Mutants of an antibody Fv designed against an acylphosphatase

The target was acylphosphatase from a Gammaproteobacteria bacterium: MYCVKGFVSGRVQGVGFRYFVGRHADTHQLHGYARNLADGRVEFLLQGDKVSVQRVLEQIHRGPSYAKVNDVEVEEIEASEIESRFLTF

The starting Fv, numbered sequentially along each chain, was: VH: EVQLVESGGGLVQPGGSLRLSCAASGFTYNKSPTHWVRQAPGKGLEWVASISASGSRTYYADSVKGRFTISADTSKNTAYLQMNSLRAEDTAVYYCARAGFGLPGFGFFYWGQGTLVTVSS VL: DIQMTQSPSSLSASVGDRVTITCRASQSILSSLAWYQQKPGKAPKLLIYSADDLQSGVPSRFSGSRSGTDFTLTISSLQPEDFATYYCQQSVRSSVYTFGQGTKVEIK

Backbone model:
């Protein structure tokens, strides 16, 4: 079980970015969340299989068509028992 | 084919300056940070500096803060290390390196062959 | 700051020996540890990432393991081409990276 928390900078709010992350996370059976921060970034958490986390992180670096991803910062964090679906807020 | 090529090394006096370049080619995605790692003769590896893919975030080892500046020209897929106020202990082979996309702990898969910086009178 | 302490600093071994190198982090880095091999005059080469994942193209005699903040690189049967210096590296966050001091493996 592998867990990362990260932050996406750029034109990433108001462009469907959180939905984009959630869709890919669901496709790869990951748990976690994506949320807008007051400073304009999107915060995300991805937990599950390492290969699946890698694949979703690759998509986050690309972003949806209407986004411009400037930076992605990522930190490994302690995995926890999560039963909830991927959340966006 | 993925390649990293360092350039700009040479001999310089203490207090002098050099600018190193790291040209990257063959990457499918230009979204990974660039790192500088140095190795003094007969010594181990020391991380020096990193720059995010966009150039908006930079990080430095304490030993070089205030003297070295990392930058990037994303249109040229090139990172730079401006080294000022050089000291004898900065003498080292300087490598640039890049991780692939993704995971913390993924490591630096791509390395250049290094460029030698010698700081002596 | 996170310190990475490797042991031993050097070792001598014969071809066919099982070699074990350890690396201890001064605080938790979870699984965010890589192992590198470096031969004289060459750039480092990634062997193991995420503590125990073998990089593509690296022989299966290399393996990594983790117990808390203690990490181990094992070479199950040392080969002549394995004489090199080995480094661990933590990368739990993108703001700082720390290498261990290295372990030189020499032929007995």
């Amino acid at each position: 079980m592998y867990c990362v928390k990260g932050f996406v900078s750029g034109r990433v709010q108001g462009v469907g970015f959180r939905y984009f992350v959630g869709r890919h996370a669901d496709t790869h059976q990951l748990h976690g969340y994506a949320r807008n921060l007051a400073d304009g970034r999107v915060e995300f958490l991805l937990q599950g299989d390492k290969v699946s986390v890698q694949r979703v992180l690759e998509q986050i670096h690309r972003g949806p068509s209407y986004a411009k991803v400037n930076d992605v910062e990522v930190e490994e964090i302690e995995a926890s028992e999560i039963e909830s679906r991927f959340l966006t807020f | 084919e993925v390649q990293l090529v360092e350039s700009g090394g040479g001999l310089v006096q203490p207090g002098g300056s050099l600018r190193l370049s790291c040209a990257a080619s063959g990457f499918t995605y230009n979204k990974s940070p660039t790192h500088w790692v140095r190795q003094a003769p007969g010594k181990g590896l020391e991380w020096v500096a990193s720059i995010s893919a966009s150039g908006s975030r930079t990080y430095y080892a304490d030993s070089v803060k205030g003297r070295f500046t990392i930058s990037a020209d994303t249109s040229k897929n090139t990172a730079y290390l401006q080294m000022n106020s050089l000291r004898a202990e900065d003498t080292a082979v300087y490598y640039c390196a890049r991780a692939g996309f993704g995971l913390p702990g993924f490591g630096f898969f791509y390395w250049g062959q290094g460029t030698l910086v010698t700081v002596s009178s | 700051d996170i310190q990475m302490t490797q042991s031993p600093s050097s070792l001598s071994a014969s071809v066919g020996d099982r070699v074990t190198i350890t690396c201890r982090a001064s605080q938790s880095i979870l699984s965010s540890l890589a192992w590198y091999q470096q031969k004289p005059g060459k750039a480092p080469k990634l062997l193991i990432y995420s503590a125990d994942d073998l990089q593509s193209g690296v022989p299966s005699r290399f393996s990594g393991s983790r117990s808390g903040t203690d990490f181990t690189l094992t070479i199950s049967s040392l080969q002549p081409e394995d004489f090199a210096t080995y480094y661990c590296q933590q990368s739990v966050r993108s703001s700082v990276y720390t290498f261990g001091q290295g372990t030189k493996v020499e032929i007995k």

All structures and binding outcomes described here came from prediction, and none was measured.

When VH alanine 99 to proline was introduced, the predicted complex was tighter. Neither residue made steady contact with the target, and VH Phe101 lost its packing against target His61, so the contacts did not explain the gain. Proline may have stiffened the base of CDR-H3. This mutant became the best design so far.

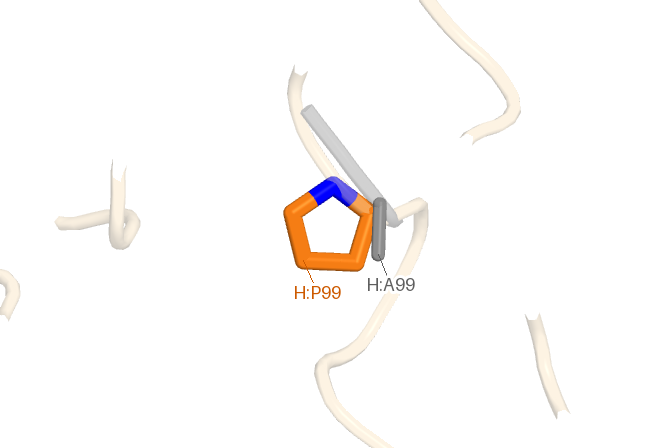
VH alanine 99 to proline, with no target residue near enough to draw; in the close-ups, old side chains are gray, new ones orange and target residues blue. Here and below, any dashes link polar atoms that lie close in one sampled model; only those that persist from model to model count as bonds in the text.

For VL serine 50 to arginine, predicted binding deteriorated sharply. The CDR-L2 serine had packed against target Lys50 and hydrogen-bonded to it through the backbone, whereas the mutant could not be placed reliably on the target. A long, positive side chain probably crowded and repelled the lysine. The mutation was discarded.

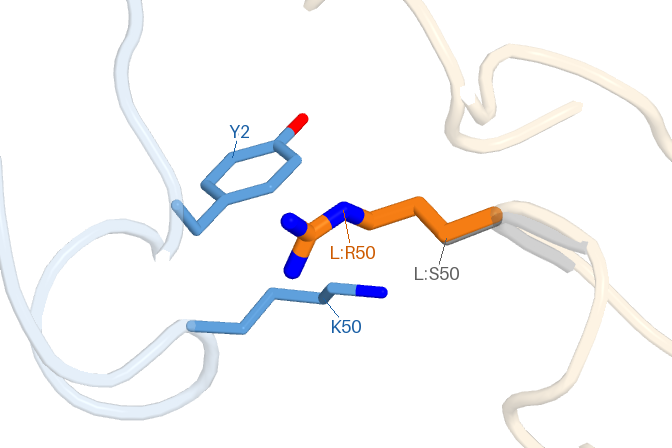
VL serine 50 to arginine, overlaid on the earlier pose, with target Tyr2 and Lys50.

If the binder took on VH serine 52 to histidine, VH leucine 103 to glutamine and VL valine 92 to arginine, its engagement was expected to be impaired. VL Arg92 gained a hydrogen bond to the target Glu76 backbone, but VH Gln103 lost the leucine's packing on target Gln54 and Leu57. VH His52 only grazed target Asp71, and CDR-H2 lost hydrogen bonds to that residue at positions 52, 53 and 54. These losses probably outweighed the gain, and the set was dropped.

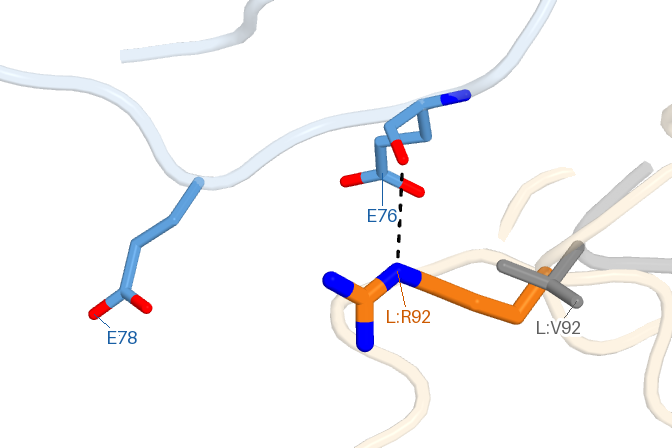
VL valine 92 to arginine, with target Glu76 and Glu78.

With VL serine 31 to lysine engineered in, the Fv was predicted to be a much looser partner. This CDR-L1 position kept its backbone hydrogen bond to target Glu76 but lost the side-chain one, and VL Ser50 lost its backbone bond to target Lys50. A short hydrogen-bonding group apparently suited Glu76 better than a long, oppositely charged one. Serine was retained.

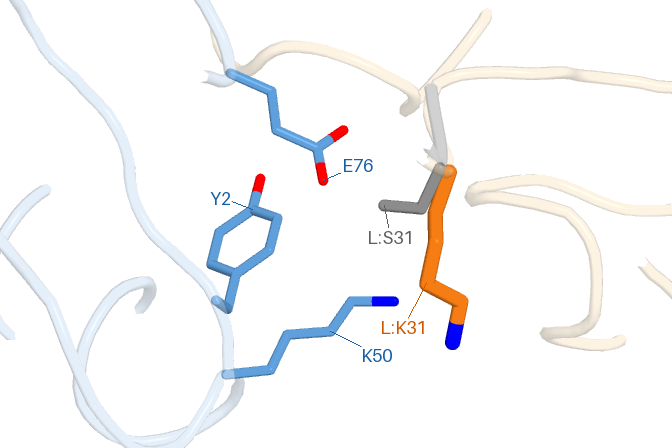
VL serine 31 to lysine, with target Tyr2, Lys50 and Glu76.

When VH tyrosine 29 to phenylalanine, VH tyrosine 59 to glutamate and VL leucine 30 to tyrosine were introduced, the modelled complex was weaker. VH Phe29 gained packing on target His61, and VL Tyr30 covered target Glu76, Ile77 and Glu78 as leucine had. VH Glu59, however, lost the hydrogen bond to target Glu73, possibly through charge repulsion, and backbone bonds from CDR-H2 to target Asp71 disappeared. None of the mutations was kept.

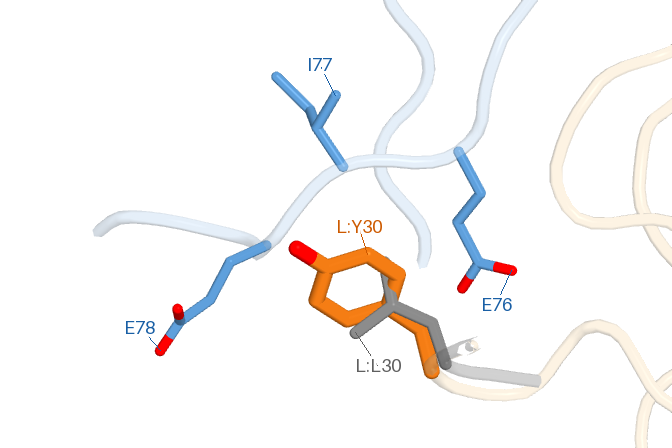
VL leucine 30 to tyrosine, with target Glu76, Ile77 and Glu78.

For VH serine 54 to asparagine, VH tyrosine 59 to arginine and VL serine 31 to asparagine, computed binding deteriorated. VL Asn31 preserved the bonding to target Glu76, and VH Arg59 formed a salt bridge with target Glu73. VH Asn54 switched from target Asp71 to Asn70, while VH Ser52, Ala53 and Ser56 also lost their hydrogen bonds to Asp71. A new salt bridge from VH Arg57 to that aspartate apparently did not compensate, and the mutant was set aside.

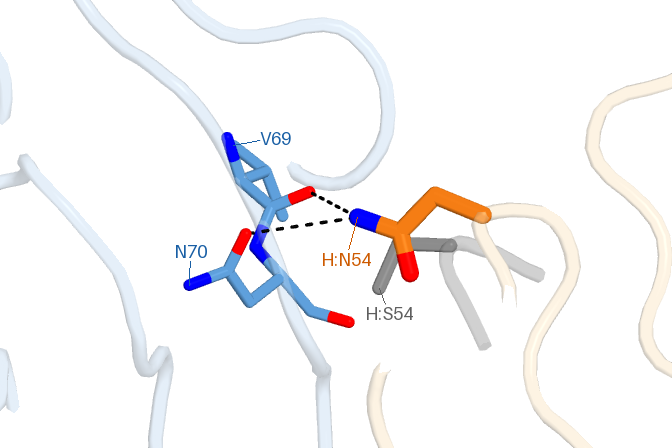
VH serine 54 to asparagine, with the old binder overlaid on the new pose and target Val69 and Asn70 shown.

If the binder took on VH phenylalanine 101 to histidine, VL valine 92 to tyrosine and VL valine 96 to serine, its engagement was expected to be enhanced. The mutated residues changed little: VH His101 still packed on target Glu58, VL Tyr92 was peripheral and VL Ser96 made no lasting contact. The benefit may have been indirect, since VH Phe106 gained packing on target Leu57 and VL Arg93 bonded to the target Glu76 backbone, although VH Ser52 and Tyr59 lost their hydrogen bonds. All three mutations were carried forward, their separate effects unknown.

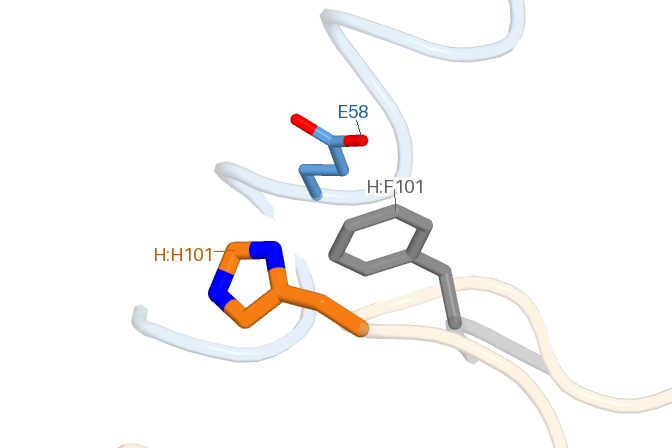
VH phenylalanine 101 to histidine, with the old binder overlaid on the new pose and target Glu58 shown.

With VH lysine 31 to asparagine and VH proline 104 to threonine engineered in, the Fv was predicted to be a tighter partner. In CDR-H1, the lysine had bonded to the target Val69 backbone. Asparagine kept that bond, added one to the target His61 backbone, packed on His61 and Asn70, and paired its main chain with target Val72. In CDR-H3, VH Thr104 hydrogen-bonded to His61, where proline had only brushed Val72. These polar contacts probably outweighed the lost packing of VH His101, and the double mutant became the best design so far.

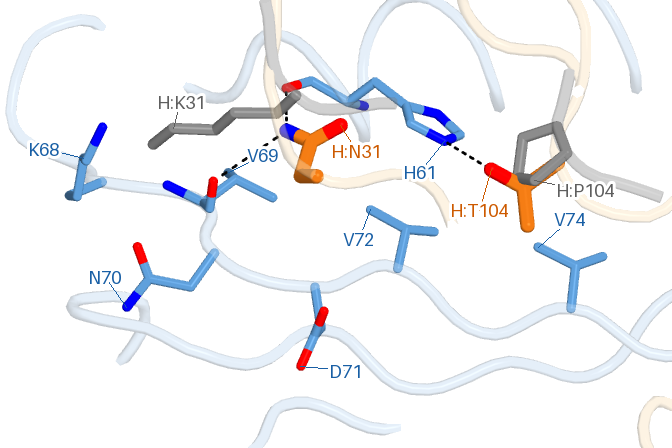
VH lysine 31 to asparagine and proline 104 to threonine, with target His61, Val69, Asn70 and Val72.

When VH serine 54 to glutamine and VL serine 31 to arginine were introduced, the predicted complex was far weaker. The serines had hydrogen-bonded to target Asp71 and Glu76, respectively, and the mutant had no dependable binding mode. Longer side chains may not have fitted these close contacts. Both serines stayed.

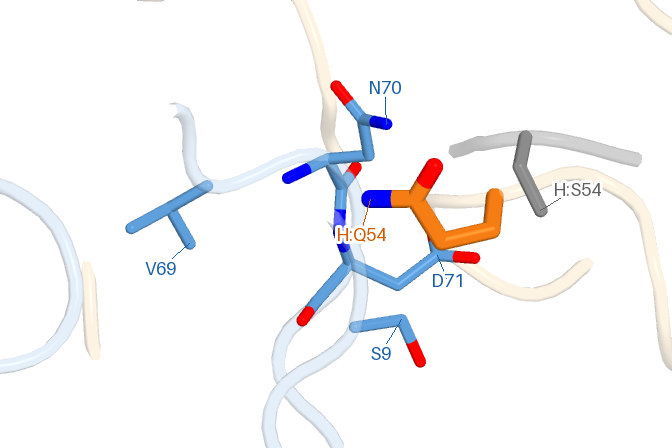
VH serine 54 to glutamine, overlaid on the earlier pose, with target Val69, Asn70 and Asp71.

For VH serine 54 to threonine and VL serine 50 to threonine, predicted binding deteriorated greatly. VH Thr54 packed on target Asn70 and Asp71 without the former hydrogen bonds, and VL Thr50 kept only the backbone bond to target Lys50. VH Asn31 also lost its bonds to the target His61 and Val69 backbones. Although the hydroxyls remained, an added methyl group may have misaligned one or both. The pair was rejected.

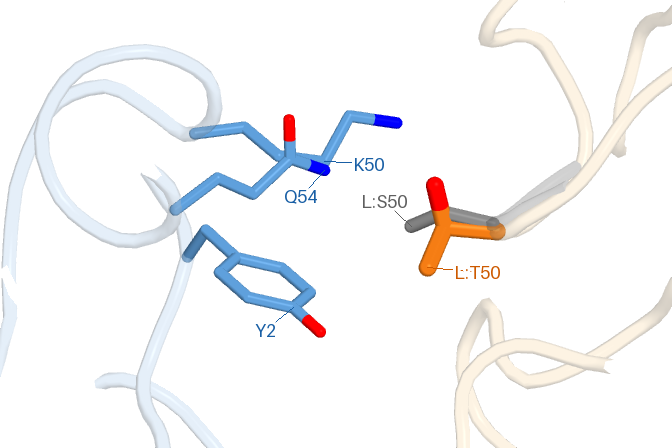
VL serine 50 to threonine, with target Tyr2, Lys50 and Gln54.

If the binder took on VH alanine 53 to tyrosine, its engagement was expected to be roughly preserved. This position bonded to target Asp71 through its backbone before and after, which probably explained its tolerance of a large ring. The best design so far kept alanine.

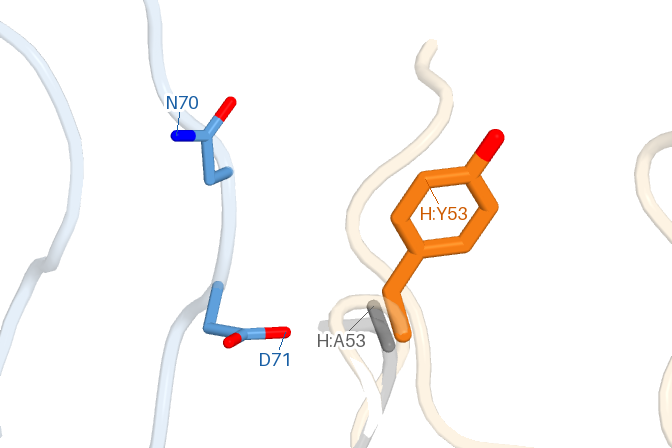
VH alanine 53 to tyrosine, with target Asn70 and Asp71.

With VH asparagine 31 to isoleucine engineered in, the Fv was predicted to be a looser partner. Isoleucine still packed on target His61, Val69 and Asn70 but made none of the asparagine's hydrogen bonds, and VH Thr104 lost its bond to His61. Despite added contacts between CDR-H2 and target Asp71, packing seemed a poor substitute for the amide. Asparagine was retained.

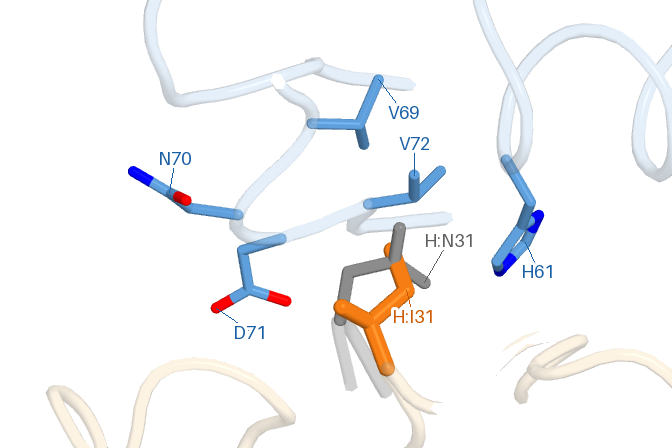
VH asparagine 31 to isoleucine, with target His61, Val69, Asn70 and Val72.

When VH serine 32 to alanine and VH glycine 102 to aspartate were introduced, the modelled complex was much weaker. Both original residues had touched the target only lightly, yet the pose shifted, VH Tyr29 left target Arg62, and VH Asn31 lost its bonds to the target His61 and Val69 backbones. An aspartate beside target Glu58 may have added both crowding and repulsion. Neither mutation was adopted.

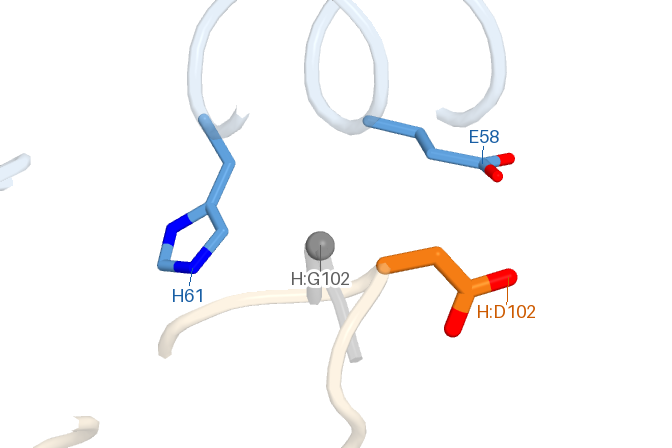
VH glycine 102 to aspartate, with target Glu58 and His61.

For VH tyrosine 29 to glutamine and VL serine 31 to lysine, computed binding deteriorated sharply. VH Gln29 lost the ring's packing on target His61 and Arg62, and nearby VH Asn31 lost hydrogen bonds. VL Lys31 again gave up the side-chain bond to target Glu76, and its charge lay close to target Lys50. The lysine had been damaging alone, so the glutamine's share was unclear. Both were discarded.

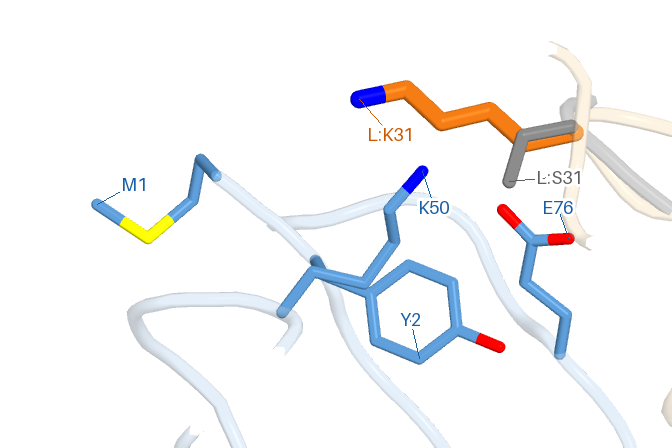
VL serine 31 to lysine, with target Tyr2, Lys50 and Glu76.

If the binder took on VH serine 54 to tyrosine, VH phenylalanine 106 to tryptophan and VL serine 31 to glycine, its engagement was expected to be severely impaired. No credible pose emerged. The mutations removed the serine hydroxyls that had bound target Asp71 and Glu76 and enlarged the ring packed against target Tyr2, Gln54 and Leu57. Any of these could have been responsible, and none was kept.

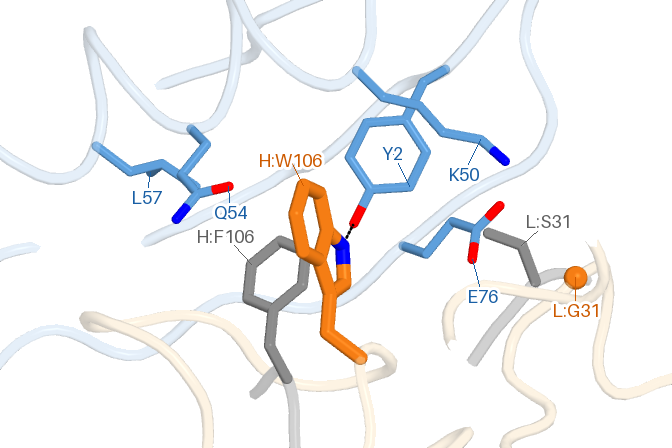
VH phenylalanine 106 to tryptophan and VL serine 31 to glycine, with target Tyr2, Gln54, Leu57 and Glu76.

With VH serine 32 to tyrosine, VH alanine 53 to tyrosine and VL leucine 30 to lysine engineered in, the Fv was predicted to be a looser partner. VH Tyr32 and Tyr53 gained packing on target His61 and Asn70, respectively, and VL Lys30 added a salt bridge to target Glu78. However, VH Asn31 lost packing on target Val69 and Asn70, and VL Ser32 lost its backbone bond to target Glu76. The new contacts seemed to come at their neighbours' expense, and the set was dropped.

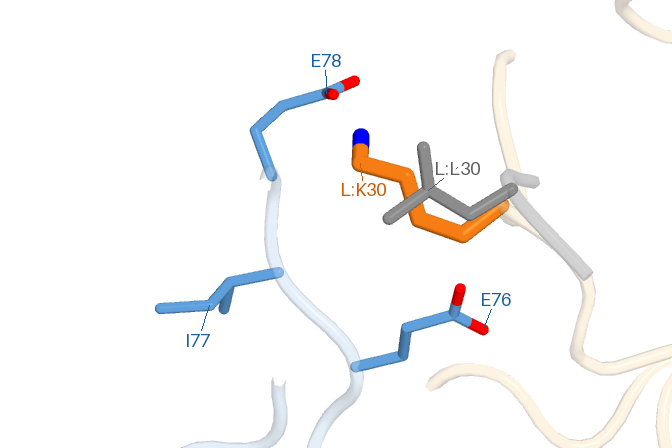
VL leucine 30 to lysine, with target Glu76, Ile77 and Glu78.

The best design overall carried VH Asn31, Pro99, His101 and Thr104 with VL Tyr92 and Ser96. It had a confidently modelled interface and was predicted to bind far better than the starting Fv: VH: EVQLVESGGGLVQPGGSLRLSCAASGFTYNNSPTHWVRQAPGKGLEWVASISASGSRTYYADSVKGRFTISADTSKNTAYLQMNSLRAEDTAVYYCARPGHGLTGFGFFYWGQGTLVTVSS VL: DIQMTQSPSSLSASVGDRVTITCRASQSILSSLAWYQQKPGKAPKLLIYSADDLQSGVPSRFSGSRSGTDFTLTISSLQPEDFATYYCQQSYRSSSYTFGQGTKVEIK

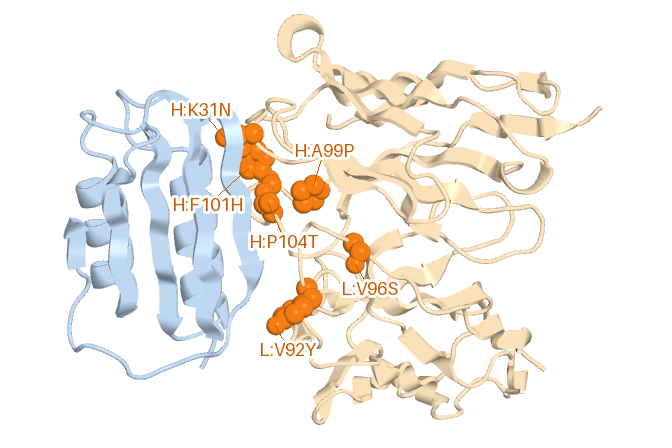
The final complex, with the target pale blue, the binder pale orange and side chains that differ from the start as orange spheres.

The predictions favored small polar side chains along the target strand and loop running from Val69 to Glu78. VH Asn31 suited the backbone around target Val69 and His61, VH Ser54 suited target Asp71, and VL Ser31 and Ser32 suited target Glu76. VH Arg57 and VL Arg93 supplied positive charge for target Glu73 and Glu75, while VL Leu30 covered the loop. On the target helix, Lys50 was met by VL Ser50 and the acidic VL Asp52 and Asp53. Target Gln54 and Leu57 took hydrophobic packing from VH Phe106, joined by VH Leu103 at Gln54, and target His61 took the VH Tyr29 ring and the VH Thr104 hydroxyl.

The predictions disfavored positive charge near target Lys50 and a hydrophobic replacement for VH Asn31. Every mutant that replaced VH Ser54, VL Ser31 or VL Ser50 fared worse, as did those placing acids beside target Glu58 or Glu73, although most carried other mutations too. New salt bridges were best avoided when they came at the cost of existing hydrogen bonds.